The target is an aspartyl protease from Chloroflexota.

Target sequence: MEPGAMGFVHVNIRLSNPSEPDRAEEVNVLVDTGATLSVFPSGLLDRLGIQRTGQRRLRGFGGVIMRATGTVNLTYGGEVAGVTAVFGEDSDPTVMGVTALESLGFNVNPVAGGLDRVEMLI

Starting minibinder sequence: QRRRYDFAKYAGLSTEELREWAERMVAEIREEDNIDGAKELLKFLKDRLPPADFKEFKAFLKGFFLQPQ

All structures and outcomes described here are model predictions, untested by experiment.

The first variant, F65M+P68I, changes two binder residues: Phe65 of helix 3, which lies against target Arg59 and Phe61, and Pro68 of the tail loop, which rests on target Leu37 and Leu58. Computed binding falls sharply, and no reliable bound arrangement emerges. Losing proline's rigidity may unsettle the tail, but the two effects cannot be separated.

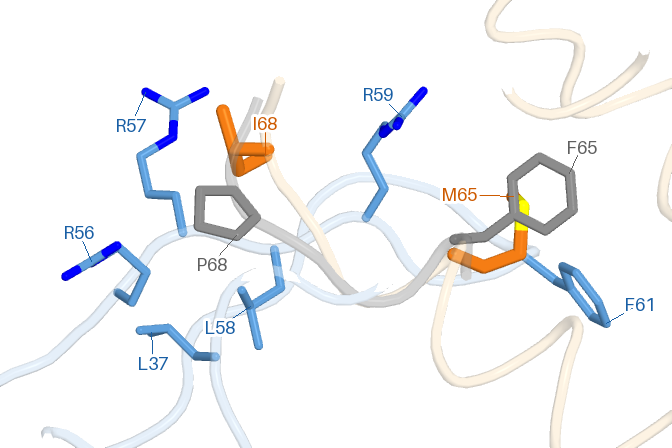
F65M+P68I near target Leu37, Leu58, Arg59 and Phe61, with old side chains gray, new ones orange and target residues blue. Here and below, any dashes link polar atoms that lie close in one sampled model; the description keeps to bonds found in a majority of the models.

In F64W+Q67E, the outgoing Phe64 covers target Gly34, while Gln67 pairs backbone to backbone with target Arg59. The calculation disfavors the variant. Trp64 still covers Gly34, and Glu67 keeps the pairing and adds a hydrogen bond to target Thr36, so the contacts leave the decline unexplained.

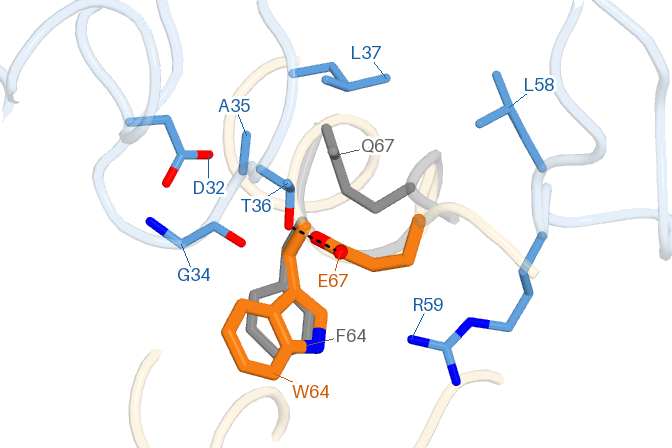
F64W+Q67E beside target Gly34, Thr36 and Arg59.

E56K+K62I replaces two charged residues of helix 3. Glu56 touches target Phe8 and hydrogen-bonds to His10; Lys62 lies along target Phe61 and Pro93 and bonds to the Ser91 backbone. Computed binding goes down. Both replacements preserve the packing but lose the hydrogen bonds, suggesting that a polar tip matters at one or both sites.

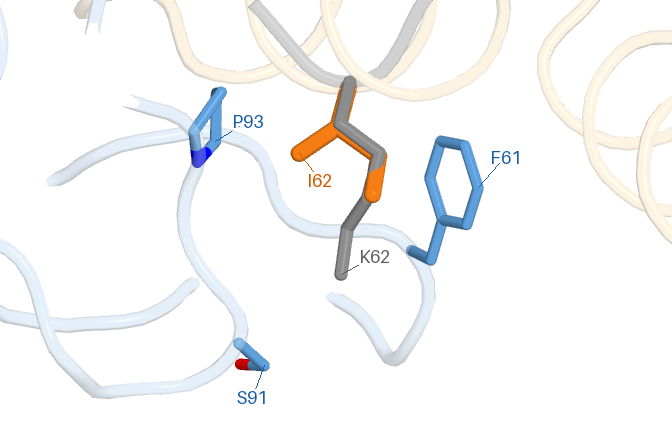
K62I with target Phe61, Ser91 and Pro93.

K39Y+G63L alters Lys39 in helix 2, which contacts target Phe61 and bonds to its backbone, and Gly63 in helix 3, which grazes target Asp32, Ala35 and Pro93. The pair is strongly disfavored by the calculation, which finds no dependable complex. Leucine may not fit where glycine sits so near the target, though tyrosine could also contribute.

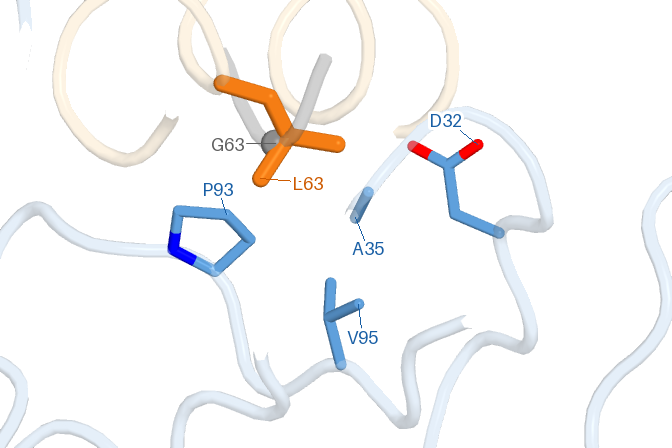
G63L among target Asp32, Ala35, Pro93 and Val95.

F60E+Q67I removes the helix 3 ring that packs against target Phe8, Leu30 and Asp32, and changes Gln67, the backbone partner of target Arg59. Computed binding drops. Ile67 keeps the pairing, but Glu60 packs only against Phe8 and brings its negative charge close to Asp32, a likely source of repulsion. Binder Phe65 also slips off Arg59.

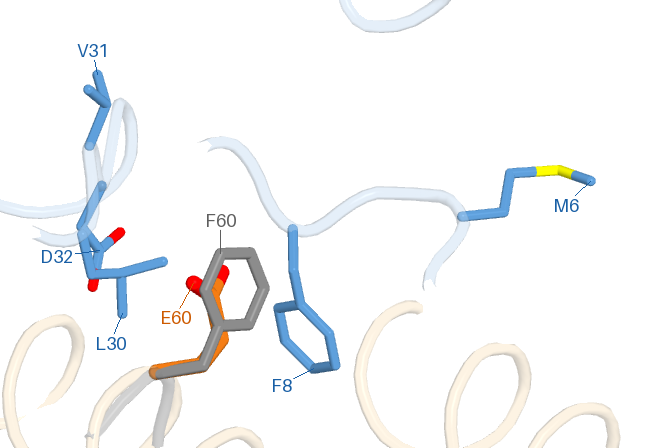
F60E facing target Phe8, Leu30 and Asp32.

A59L+F60L puts leucines in place of that same ring and of binder Ala59, which only brushes target Leu30, Pro93 and Val95. Here computed binding goes down. Leu60 retains the ring's partners, Leu59 reaches Pro93, and binder Leu66 gains target Val39. The contacts offer no clear cause, although a branched side chain may cover this patch less well than a flat ring.

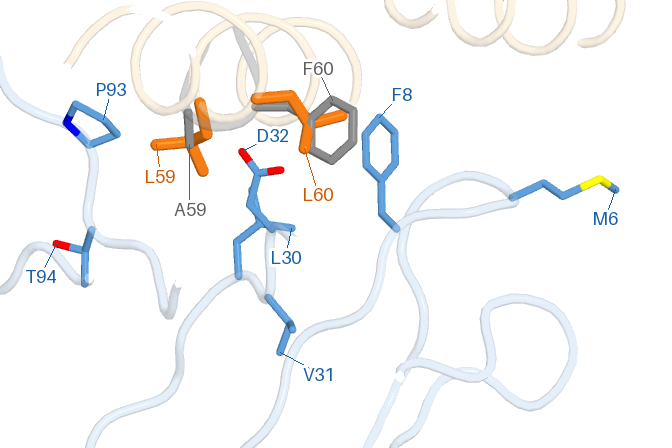
A59L+F60L near target Phe8, Leu30, Asp32 and Pro93.

A27K+K62R combines an edit at Ala27 in helix 1, which has no lasting target contact, with one at Lys62, the partner of target Phe61, Ser91 and Pro93. Computed binding is essentially unchanged, and the baseline stays. Lys27 remains uninvolved, while Arg62 keeps lysine's contacts and adds another hydrogen bond to Ser91. Arginine seems a fair substitute, offering a similar long stem and positive tip.

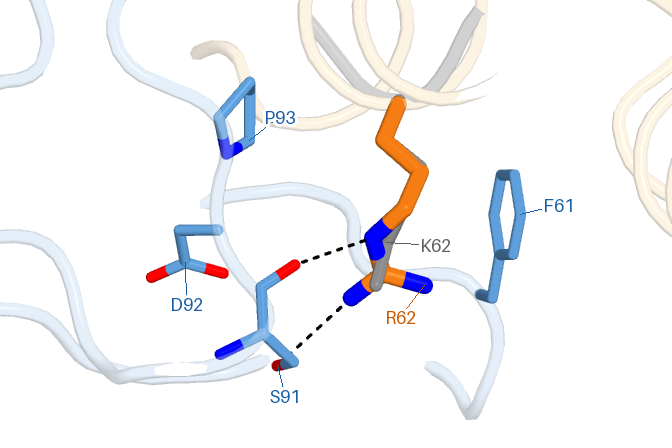
K62R alongside target Phe61, Ser91 and Pro93.

A59M+F65Q enlarges binder Ala59, at the edge of target Leu30, Pro93 and Val95, and exchanges the ring lying on target Arg59 and Phe61 for an amide. Computed binding plunges, with no trustworthy placement of the binder. Glutamine may be too polar a partner for Phe61, or methionine may crowd its surroundings.

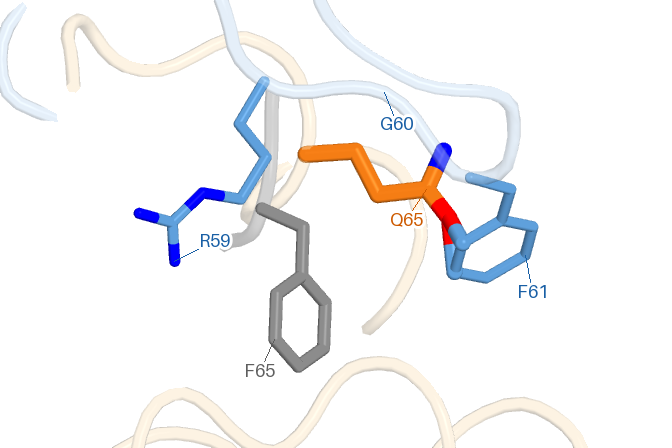
F65Q beside target Arg59, Gly60 and Phe61.

With A27G+Q67V, the residues replaced are Ala27, clear of the target, and Gln67, paired with the target Arg59 backbone. The calculation disfavors this combination. Val67 maintains the pairing, but binder Arg30 loses its salt bridge to target Asp32 and Phe65 leaves Arg59. Glycine might loosen helix 1, and valine cannot form glutamine's side-chain hydrogen bonds.

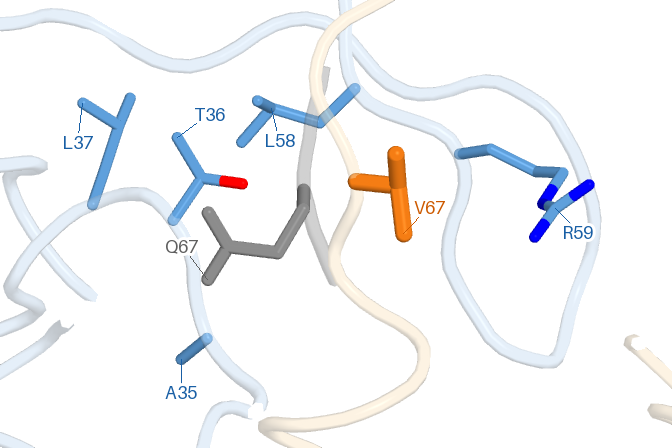
Q67V near target Thr36, Leu37 and Arg59.

A38F+K62Y introduces rings at Ala38 in helix 2 and at Lys62, both in contact with target Phe61, the lysine also with Ser91 and Pro93. Computed binding declines. Both rings meet Phe61, but the Ser91 bond disappears, binder Leu42 leaves Phe61 and the Arg30 salt bridge breaks. Helix 1 makes new contacts with target Met6 and Phe8, suggesting that the added bulk shifts the binder.

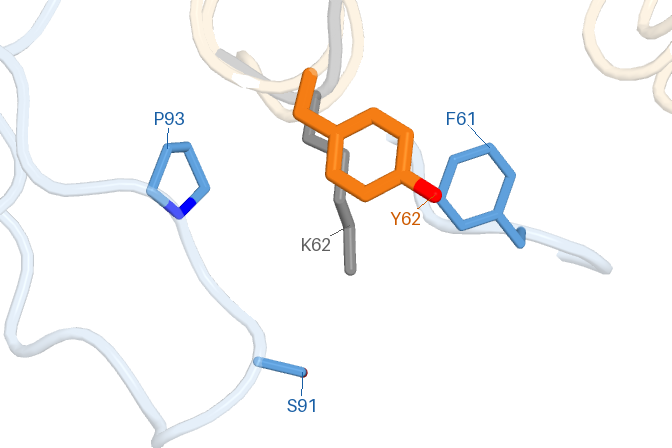
K62Y with target Phe61, Ser91 and Pro93.

K62F+F65Y changes two binder residues that touch target Phe61: Lys62, also bonded to target Ser91, and Phe65, also against target Arg59. The calculation heavily disfavors the variant and yields no credible complex. Phenylalanine cannot supply the Ser91 bond, and tyrosine's hydroxyl may be awkward to bury, but neither edit is tested alone.

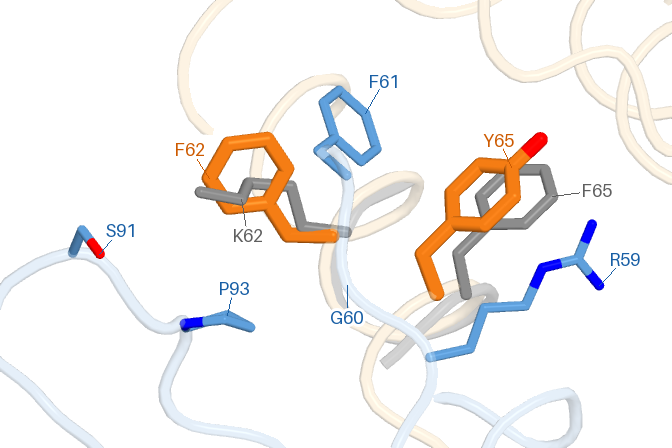
K62F+F65Y around target Arg59, Phe61, Ser91 and Pro93.

K39R+A59S acts on Lys39, bonded to the target Phe61 backbone, and on binder Ala59, skimming target Leu30, Pro93 and Val95. Computed binding holds about level, so neither edit is adopted. Arg39 packs against Phe61 without the hydrogen bond, which suggests that the bond is dispensable. Ser59, being small, stays in only glancing contact.

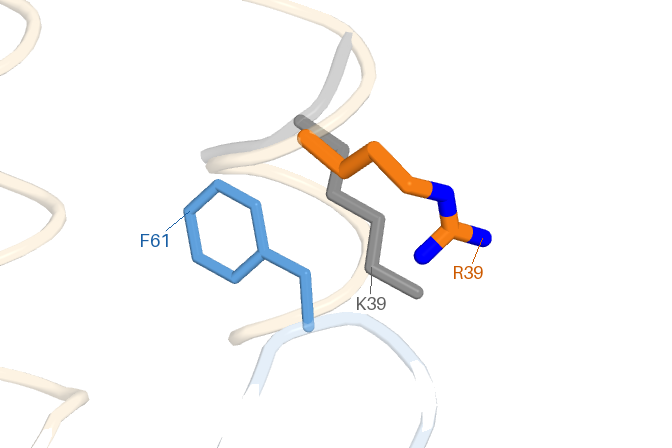
K39R next to target Phe61.

F60W+Q67L enlarges the ring on target Phe8, Leu30 and Asp32 and replaces the glutamine paired with target Arg59. A steep fall in computed binding follows, without a reliable bound structure. Tryptophan may be too large for the site, although every Gln67 replacement so far has also accompanied a decline.

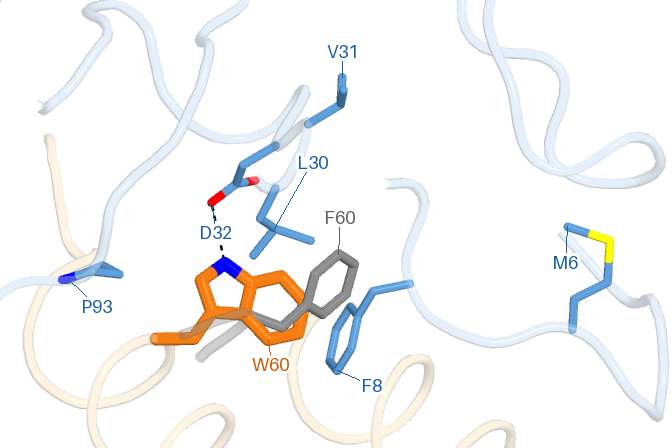
F60W among target Phe8, Leu30, Asp32 and Pro93.

E23M+E56D changes two glutamates: Glu23 in helix 1, which touches target Met6, and Glu56, which touches target Phe8 and bonds to His10. Computed binding goes up, and this variant becomes the baseline. Met23 packs against Phe8, while the shorter Asp56 keeps both the Phe8 contact and the His10 bond. Extra nonpolar cover for Phe8 plausibly helps, even as binder Phe65 leaves target Arg59, but the credit belongs to the pair.

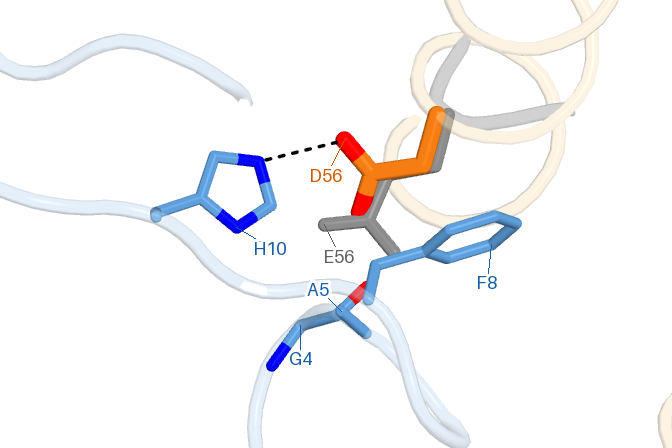
E56D beside target Phe8 and His10.

On this new baseline, F57M+F64H replaces two helix 3 rings, Phe57 against target Phe8 and Phe64 over target Gly34. Computed binding goes down. Met57 still meets Phe8, but His64 only grazes target Asp32 and Arg59, and binder Gln67 loses the hydrogen bonds it makes in the baseline to target Gly34 and Thr36. Those losses, or the removal of a ring beside Phe8, may be responsible.

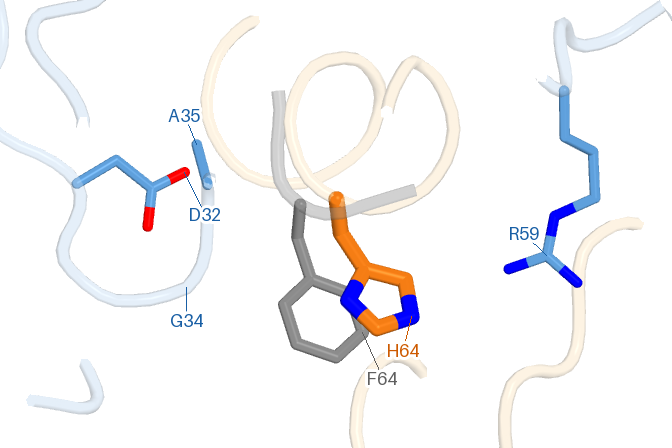
F64H near target Asp32, Gly34 and Arg59.

R19I+F64H pairs the same edit over target Gly34 with one at Arg19, a helix 1 residue lacking steady target contact. The calculation favors this variant, which becomes the baseline. Ile19 joins the nonpolar group around target Phe8, and His64 now covers Gly34 and hydrogen-bonds to target Asp32. Binder Arg30 trades its Asp32 salt bridge for packing against target Arg59. Around target Phe61, binder Leu61 makes contact, Ala38 withdraws and Lys39 loses its hydrogen bond. Since histidine appears in both a gain and a loss, its value probably depends on the accompanying residues.

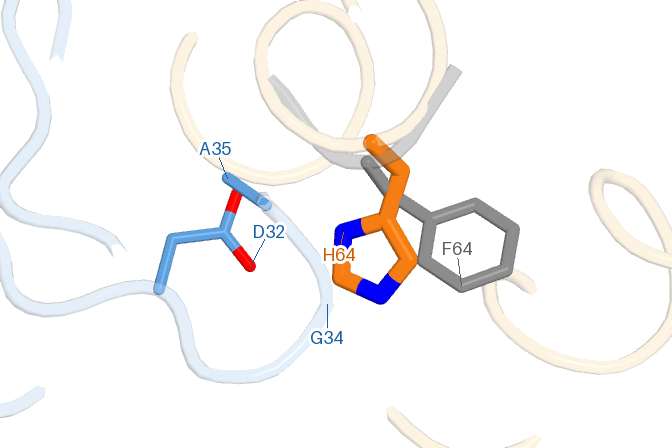
F64H with target Asp32, Gly34 and Ala35.

R30K+F65M alters binder Arg30, now resting on target Arg59, and Phe65, resting on target Phe61. There is little change in computed binding, and the baseline is retained. Lys30 bonds to the target Gly34 backbone, and Met65 still packs against Phe61, joined by residues of helix 2, while binder Leu66 loses its backbone bond to Arg59. Methionine is thus tolerated here, hinting that the first variant suffers from P68I or from its different background.

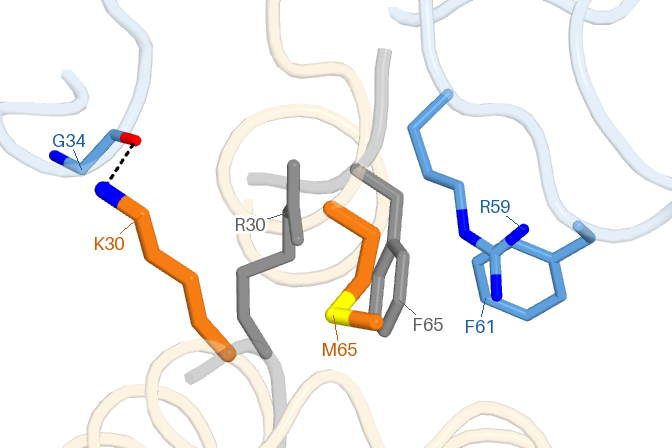
R30K+F65M near target Gly34, Arg59 and Phe61.

The best design overall carries R19I+E23M+E56D+F64H. Its computed binding is far above that of the starting minibinder, and its interface is predicted with confidence.

Final sequence: QRRRYDFAKYAGLSTEELIEWAMRMVAEIREEDNIDGAKELLKFLKDRLPPADFKDFKAFLKGHFLQPQ

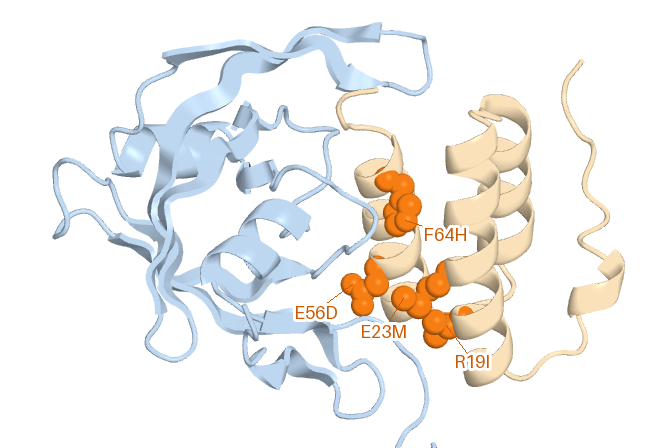
The whole final complex, with the target pale blue, the binder pale orange and side chains that differ from the start as orange spheres.

The predictions favor a binder that surrounds target Phe8 with nonpolar side chains, here Ile19, Met23, Phe57 and Phe60, with an acidic residue at position 56 bonding to target His10. Target Phe61 is a second hydrophobic anchor, met by binder Ile35, Leu61 and phenylalanine or methionine at 65. Target Asp32 accepts a hydrogen bond from histidine at 64, a residue favored in combination with Ile19. Target Arg59 forms a salt bridge with binder Asp33 and backbone bonds with Leu66 and Gln67. In that tail, Gln67 also bonds to the backbone of target Thr36 and Leu37, and Pro68 rests on Leu37 and Leu58.

The calculations also favor lysine or arginine at binder position 62 and small residues at 59 and 63. They argue against negative charge near target Asp32, tryptophan at 60 or 64, glutamine or tyrosine at 65, and replacement of Gln67 or Pro68. Because every variant carries paired edits, these preferences remain inferences about the individual positions.